Client: The site I want to bind mixes acidic side chains and exposed backbone with greasy aromatic rings, so a binder has both polar and nonpolar chemistry to satisfy. The target is a head-to-tail adaptor from Pseudomonadota: MATLASLVERFLEQERGAANILPASSVTAQAVAAAGYYAGFADLEVPPATGEAISETTDISVSEWAEIRPLFLLYVERETALQLEATRSMGAEVFGRTSSEVGMEITQLEADYARRVFCFPVFTV

My starting nanobody is: QLQLVESGGGLVQAGGSMRLSCAASRNVVKSVLGWHRQAPGKQRELVAKIFLDVPAYADSVKGRFTISRDNTKNTVYLQMNSLKVEDTAVYYCAAEKPLTNEHYWGQGTQVTVSS

This is the structural model for those sequences.
């Protein structure tokens, strides 16, 4: 188990890319959002206290993070693209995918979660 | 961590009925809940499972066993009717999380069907 805050800190240390333009608080917000989407389809092993939302202090297991992390990375990429697009930079084409291109992949991954959960095999008579 | 606790096992005569219960320590609404059994010298086998109120059964128990759940108590039940000596086994409660596919098991409860 690790908190979302510590998982984000580890990500920022391992991905010490010169290309990371987002403040840590923004990256943390993306992790919280991705965990929130995941929690719509599977109960967390350690849920937040009753009446509390998923936050940077929420504990996430290794196996849960393996399912959340791909969505988190796309959320970070989309936010990065949005920030770059807001500056009208010629570097947008050089820096990678547009926010719209990333948004399409997010839609596909989010839909994949639903398919995996609601197409789960059940024995019938 | 999710814990599962079975109750309700024991000795019963063939043709009798018994109800097993399994209480979960955490919310299991989005989990596949089930019962497995292991007879001496055999591999553990699925008996019944339930996901979002849709049950499924092994062929050997169809029409005799009923799985159900009470989400307000985080509890799953196995109603066993018309019991046979062949139903003698240790019965295990199981929960499977979607996406991660992690399995959680109870300690098991002995069901013994005497002739």
């Amino acid at each position: 188990m690790a908190t979302l805050a510590s998982l984000v800190e580890r990500f920022l240390e391992q991905e010490r890319g010169a290309a990371n333009i987002l403040p840590a608080s923004s990256v943390t917000a993306q992790a919280v959002a991705a965990a929130g989407y995941y929690a719509g389809f599977a109960d967390l092993e350690v849920p937040p206290a009753t009446g509390e939302a998923i936050s940077e202090t929420t504990d996430i297991s290794v196996s849960e993070w393996a399912e959340i992390r791909p969505l988190f990375l796309l959320y970070v990429e989309r936010e990065t693209a949005l920030q770059l697009e807001a500056t009208r930079s010629m570097g947008a084409e050089v820096f990678g995918r547009t926010s719209s291109e990333v948004g399409m992949e997010i839609t596909q991954l989010e839909a994949d979660y639903a398919r995996r959960v609601f197409c789960f095999p059940v024995f019938t008579v | 961590q999710l814990q599962l606790v079975e109750s309700g096992g024991g000795l019963v005569q063939a043709g009798g009925s018994m109800r097993l219960s399994c209480a979960a320590s955490r919310n299991v609404v989005k989990s596949v809940l089930g019962w497995h059994r292991q007879a001496p010298g055999k591999q553990r086998e699925l008996v019944a499972k339930i996901f979002l109120d849709v049950p499924a059964y092994a062929d050997s128990v169809k029409g005799r066993f009923t799985i159900s759940r009470d989400n307000t108590k985080n509890t799953v039940y196995l109603q066993m009717n018309s019991l046979k000596v062949e139903d003698t086994a240790v019965y295990y409660c199981a929960a499977e999380k979607p996406l991660t596919n992690e399995h959680y098991w109870g300690q098991g409860t002995q069901v013994t069907v005497s002739s």

Consultant: The structures and outcomes I describe are computed rather than measured, and real binding may differ. Numbering runs sequentially along each chain, without an antibody scheme. Each step edits the best design so far, which I call the template.

Client: Do K30T, S31E and E102D make the binder stick better?

Consultant: No, predicted binding is far worse, so the template stays. Binder Lys30 originally hydrogen-bonds to the backbone of target Ala39 and lies along Gly40 to Asp43, while binder Glu102 bonds to target Ser63. The variant has no reliable placement. Shortening the lysine or putting an acid near target Asp43 could hurt, but neither is isolated.

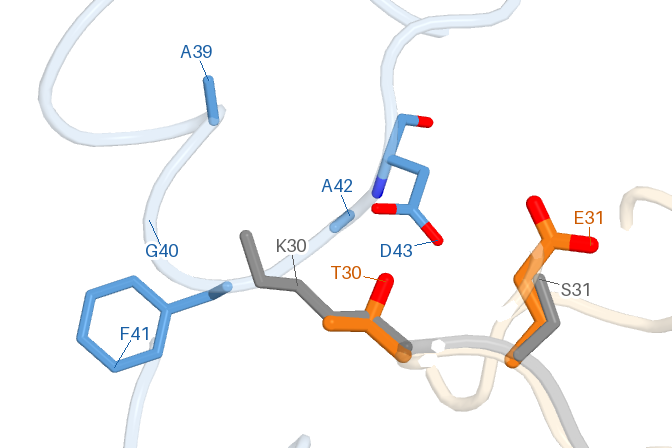
K30T and S31E are overlaid on the template's pose beside target Ala39 to Asp43, with old side chains gray, new ones orange and target residues blue. In every panel, a dashed line is a polar contact in that particular model; the description keeps to bonds found in a majority of the models.

Client: Does the variant with V29N and H103Q lose affinity?

Consultant: No, it gains predicted affinity and becomes the template. Binder position 29 keeps its backbone hydrogen bond to target Asp43, and position 103 makes no lasting contact either way. Elsewhere, binder Lys30 trades its bond to target Ala39 for a salt bridge with Asp43, and binder Lys97 pairs with target Glu45. Better charge pairing may explain the gain.

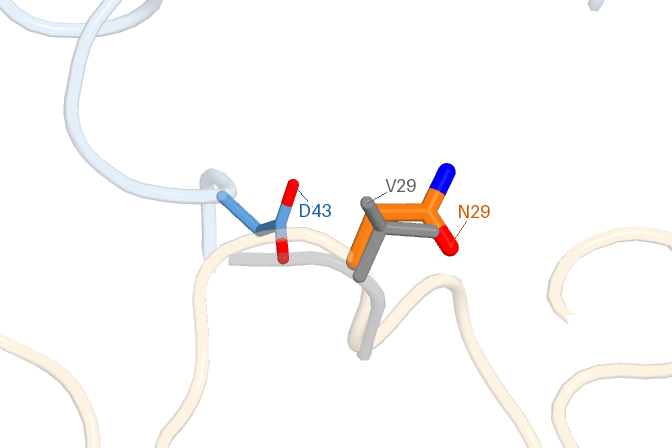
V29N is shown with target Asp43.

Client: Does V32T hold on more tightly?

Consultant: Seemingly yes, by prediction, and it is carried forward. Binder Val32, in CDR1, rests against target Phe120, whereas the similarly sized but more polar threonine has no steady partner. The contacts do not explain the improvement.

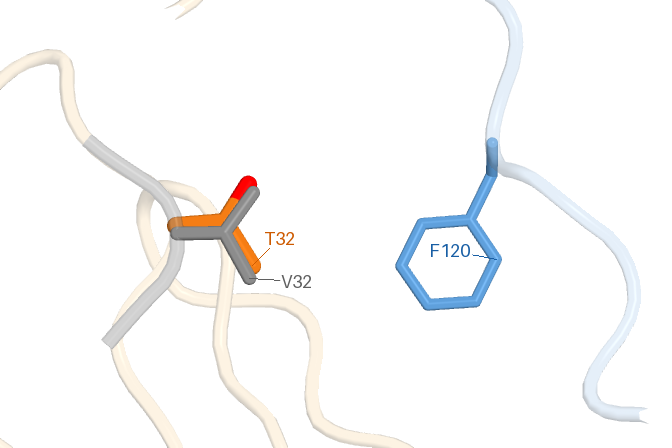
V32T is shown with target Phe120.

Client: Do V28N and V54I improve binding?

Consultant: No, predicted binding stays roughly where it was, and neither is kept. Binder position 28 only grazes target Asp43 with either side chain, and position 54 stays out of contact. Binder Glu96 newly meets target Val122, without evident benefit.

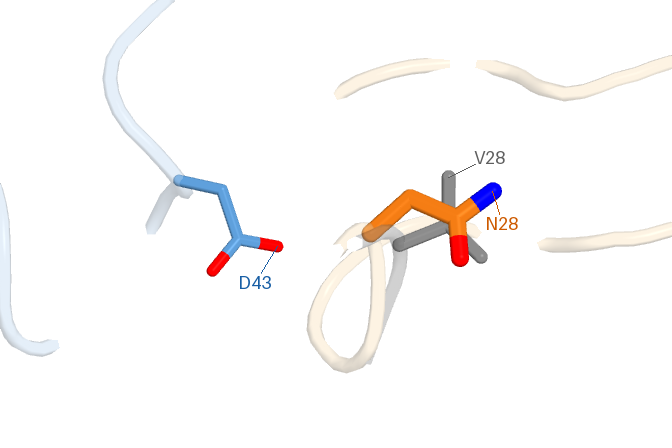
V28N is shown with target Asp43.

Client: Do S31Y and T100S cost affinity?

Consultant: Yes, much of the predicted affinity is lost, so the template stands. Binder Ser31 brushes target Asp43, and binder Thr100 sits against target Ser63 and Glu64. The variant finds no convincing pose. A bulky tyrosine might crowd the target loop, or threonine's methyl group might be missed.

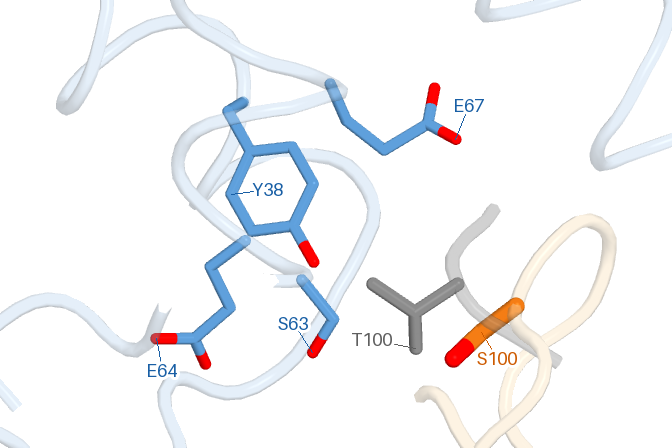
T100S is overlaid on the template's pose near target Tyr38, Ser63, Glu64 and Glu67.

Client: Do R26Y, K49V and A58Y tighten the grip?

Consultant: Seemingly not; the modelled grip loosens, and they are dropped. Binder Arg26 bonds to the backbone of target Glu45; tyrosine bonds to that glutamate's side chain instead. Binder position 49 still touches target Phe123, but binder Leu46 no longer does, and position 58 loses its faint contact with target Val125. Removing two positive charges may be unhelpful against this acidic site.

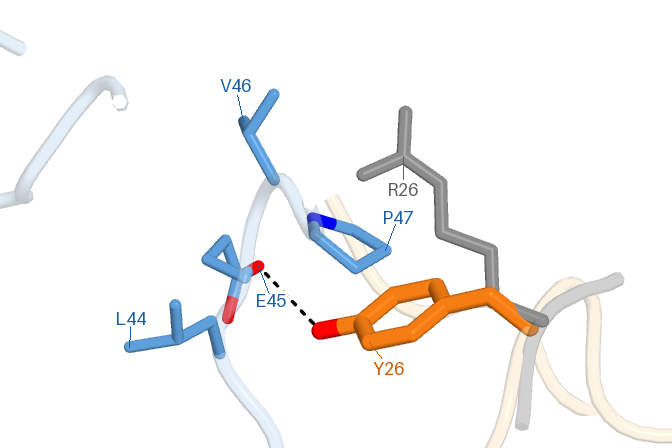
R26Y is shown with target Leu44 to Pro47.

Client: Does S31T alone make it stick better?

Consultant: No, it makes predicted binding worse, so serine stays. Threonine turns a glancing contact with target Asp43 into a hydrogen bond, and binder Lys30 regains its bond to target Ala39. These gains leave the decline unexplained: extra hydrogen bonds do not guarantee a better design.

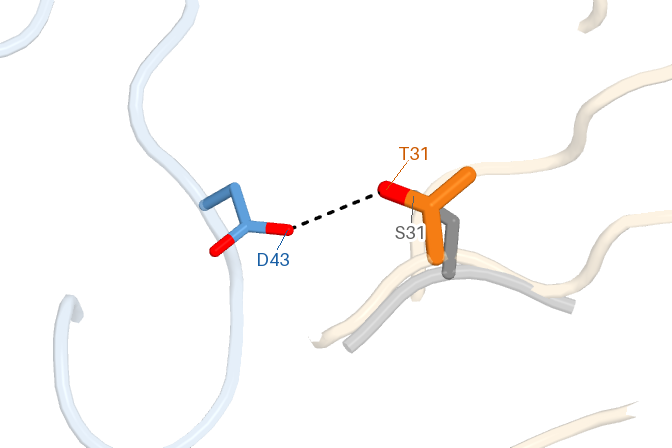
S31T is shown with target Asp43.

Client: Does the variant with D53S, N101G and E102P lose affinity?

Consultant: No, its computed affinity rises, and it becomes the template. None of the new residues steadily touches the target, and binder Glu102's bond to target Ser63 disappears. The pose shifts: binder Ser31 now bonds to target Asp43 through both backbone and side chain, while binder Lys30 swaps its salt bridge for the bond to target Ala39. Shedding two acids may ease repulsion, and glycine and proline may reshape CDR3, but the credit cannot be divided.

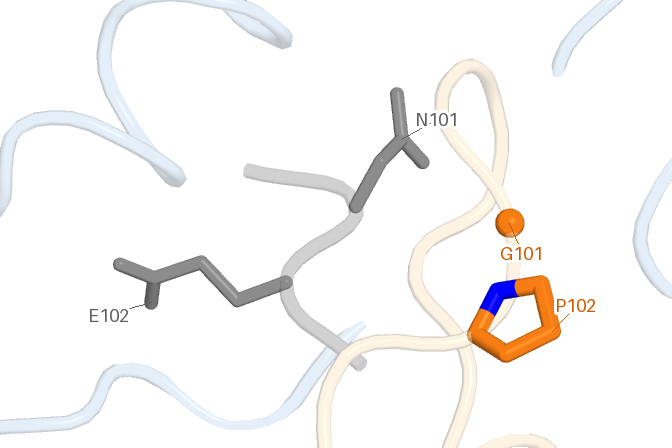
E102P and N101G are shown with the old binder overlaid on the new pose.

Client: With Y57A and K97N, does it hold more tightly?

Consultant: Seemingly not; the predicted grip loosens greatly, and both are discarded. Binder Lys97 forms a salt bridge with target Glu45 and lies against Ser63, Glu64 and Glu67, whereas binder Tyr57 scarcely reaches target Phe120. The variant cannot be placed with confidence. Losing a long cationic side chain among acids seems the likelier cause, though the tyrosine could support the fold.

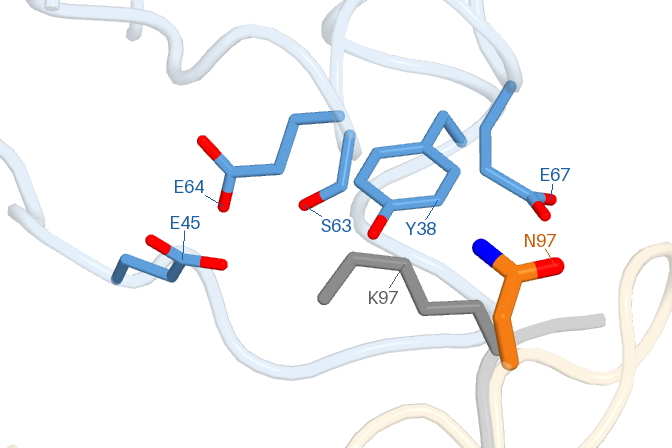
K97N is overlaid on the template's pose near target Glu45, Ser63, Glu64 and Glu67.

Client: Do F51H and T100Y make it stick better?

Consultant: No, expected binding stays about level, and the template is unchanged. Histidine keeps binder Phe51's contacts with target Phe41, Val117 and Phe118. Binder Tyr100 retains the backbone bond to target Glu67, loses threonine's side-chain bond, and reaches target Ala66.

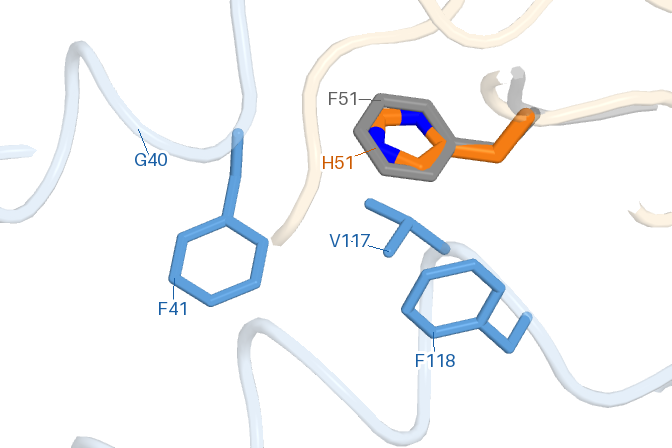
F51H is shown with target Gly40, Phe41, Val117 and Phe118.

Client: Does F51H by itself lose affinity?

Consultant: No, predicted affinity is preserved, though the edit is not adopted. The ring meets the same target residues, while binder Pro98 slips off target Phe41. This patch apparently accepts a more polar ring, and the comparison suggests that T100Y is roughly neutral too.

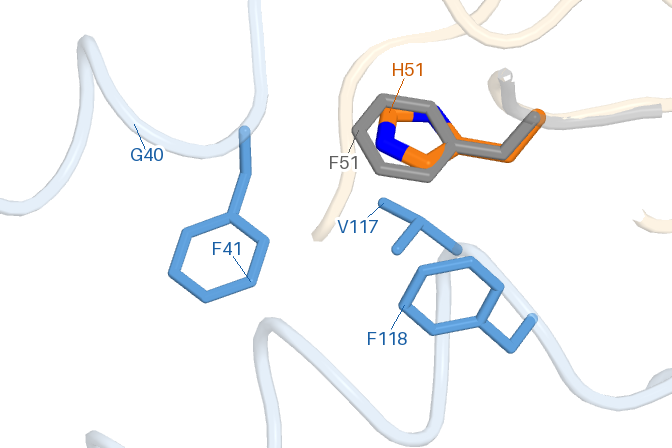
F51H is shown beside target Phe41, Val117 and Phe118.

Client: Do K30L and L99N give a tighter hold?

Consultant: Seemingly not; the computed hold is far weaker, so the template remains. Binder Lys30 bonds to the backbone of target Ala39, which a leucine side chain cannot do. Binder Leu99 nestles against target Tyr113 and Glu67, where asparagine would offer less nonpolar surface. No dependable pose emerges, and either loss could be responsible.

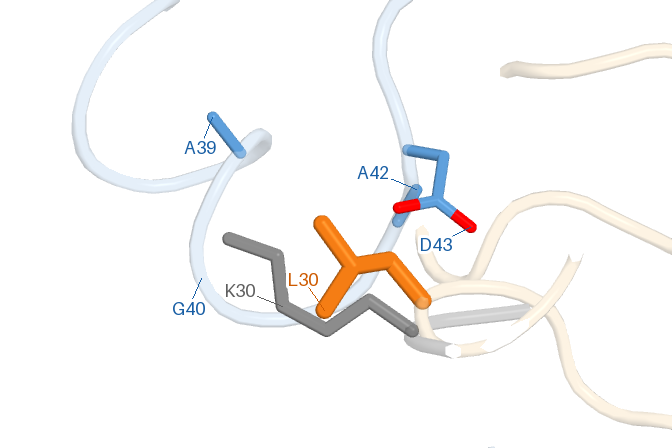
K30L is overlaid on the template's pose near target Ala39, Gly40, Ala42 and Asp43.

Client: Does P98S improve binding?

Consultant: No, predicted binding becomes far worse, and proline stays. Binder Pro98 fits among target Tyr38, Phe41, Tyr113 and Val117; serine merely skims Tyr38 and Ala42. Binder Lys30 and Ser31 also lose their backbone bonds to target Asp43. Proline probably both fills an aromatic hollow and stiffens CDR3, which small, polar serine cannot match.

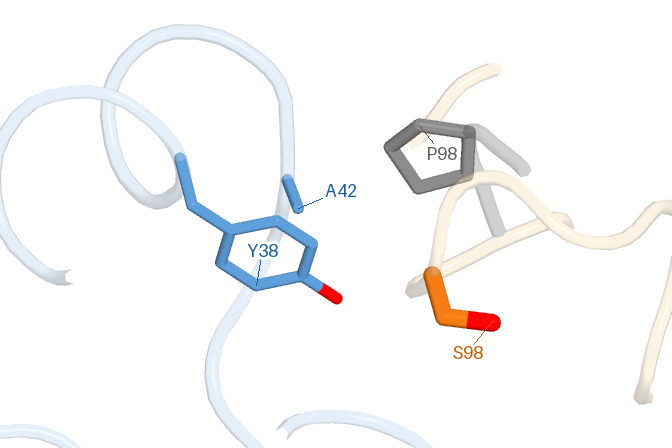
P98S is shown near target Tyr38 and Ala42, with the old binder overlaid on the new pose.

Client: Does combining S31T, F51Y and V54I lose affinity?

Consultant: No, modelled affinity is preserved, and the template stays. Binder Thr31 keeps serine's bonds to target Asp43, and binder Ile54 touches target Phe118 as valine does. Binder Tyr51 retains the ring contacts and adds a hydrogen bond to the backbone of target Phe41, with no net gain for the set.

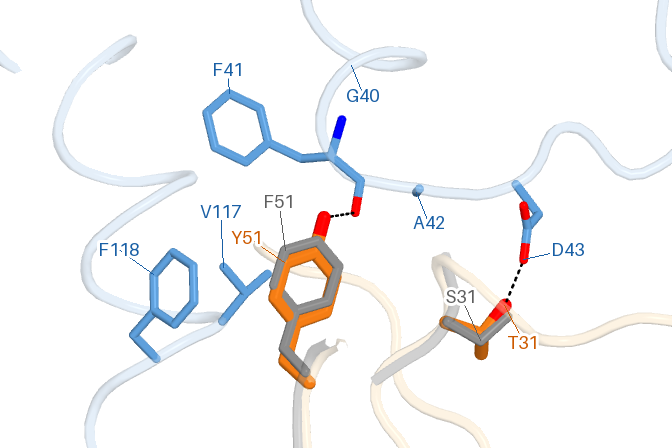
F51Y and S31T are shown with target Phe41, Asp43, Val117 and Phe118.

Client: Does the variant with K30Y and P98G hold on more tightly?

Consultant: Seemingly not; its predicted grip weakens sharply, and it is set aside. It removes the binder lysine that bonds to target Ala39 and the proline seated among the target's aromatics, leaving no trustworthy pose. Given P98S, losing proline might suffice, but the tyrosine's share is unknown.

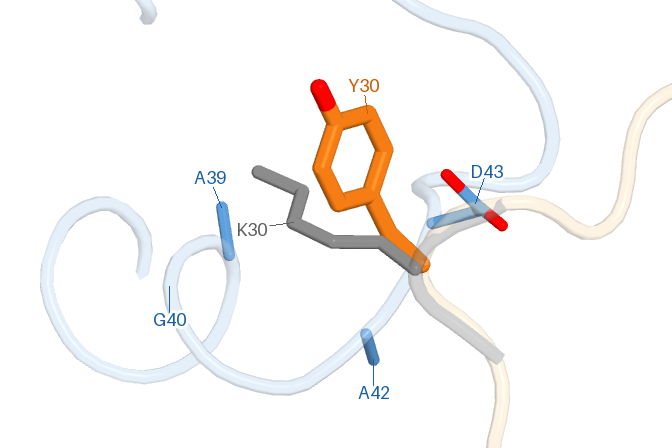
K30Y is overlaid on the template's pose near target Ala39, Gly40, Ala42 and Asp43.

Client: Do V28N and S31T make it stick better?

Consultant: Yes, they improve predicted binding and enter the template. Binder Asn28 still only grazes target Asp43, and binder Thr31 bonds to it as serine does, so the contacts offer no explanation. Both edits appear in earlier neutral combinations, and S31T alone hurts before the pose shift, suggesting that context matters.

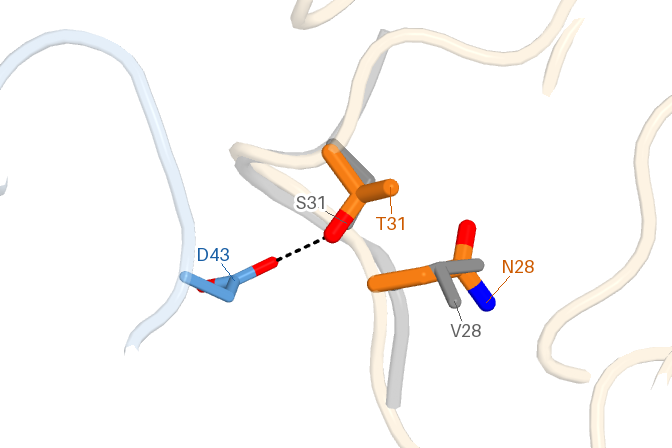
S31T and V28N are shown with target Asp43.

Client: Which design comes out best overall?

Consultant: That template, predicted to bind far better than the start, with a confidently modelled interface. It carries V28N, V29N, S31T, V32T, D53S, N101G, E102P and H103Q: QLQLVESGGGLVQAGGSMRLSCAASRNNNKTTLGWHRQAPGKQRELVAKIFLSVPAYADSVKGRFTISRDNTKNTVYLQMNSLKVEDTAVYYCAAEKPLTGPQYWGQGTQVTVSS

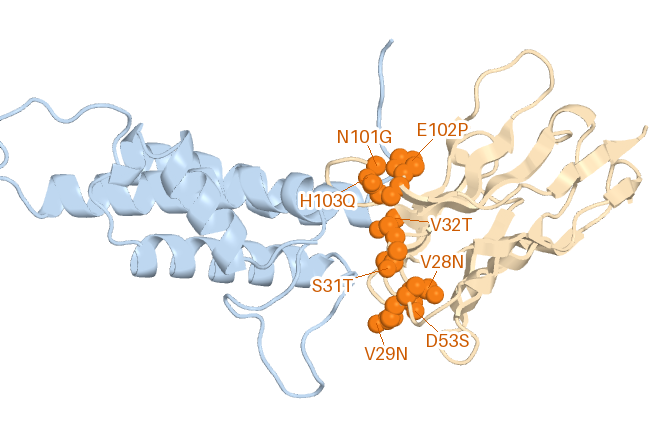
The final complex shows the target in pale blue and the binder in pale orange, with side chains that differ from the start as orange spheres.

Client: What does this target want from a binder?

Consultant: The predictions favor a CDR3 with cationic Lys97 beside target Glu45, rigid Pro98 among the target's aromatics, and nonpolar Leu99 against target Tyr113. In CDR1, they favor Lys30 reaching the backbone of target Ala39 and a small hydroxyl side chain at 31 bonding to target Asp43. Binder position 51 accepts phenylalanine, histidine or tyrosine against target Phe41, Val117 and Phe118, while binder Leu46, Ala56 and Ala58 cover target Phe120.

The clearest thing to avoid is replacing binder Pro98. Removing the interface lysines, making binder position 99 polar, or putting bulk or negative charge at 31 also looks unfavorable, although that evidence comes only from combined edits.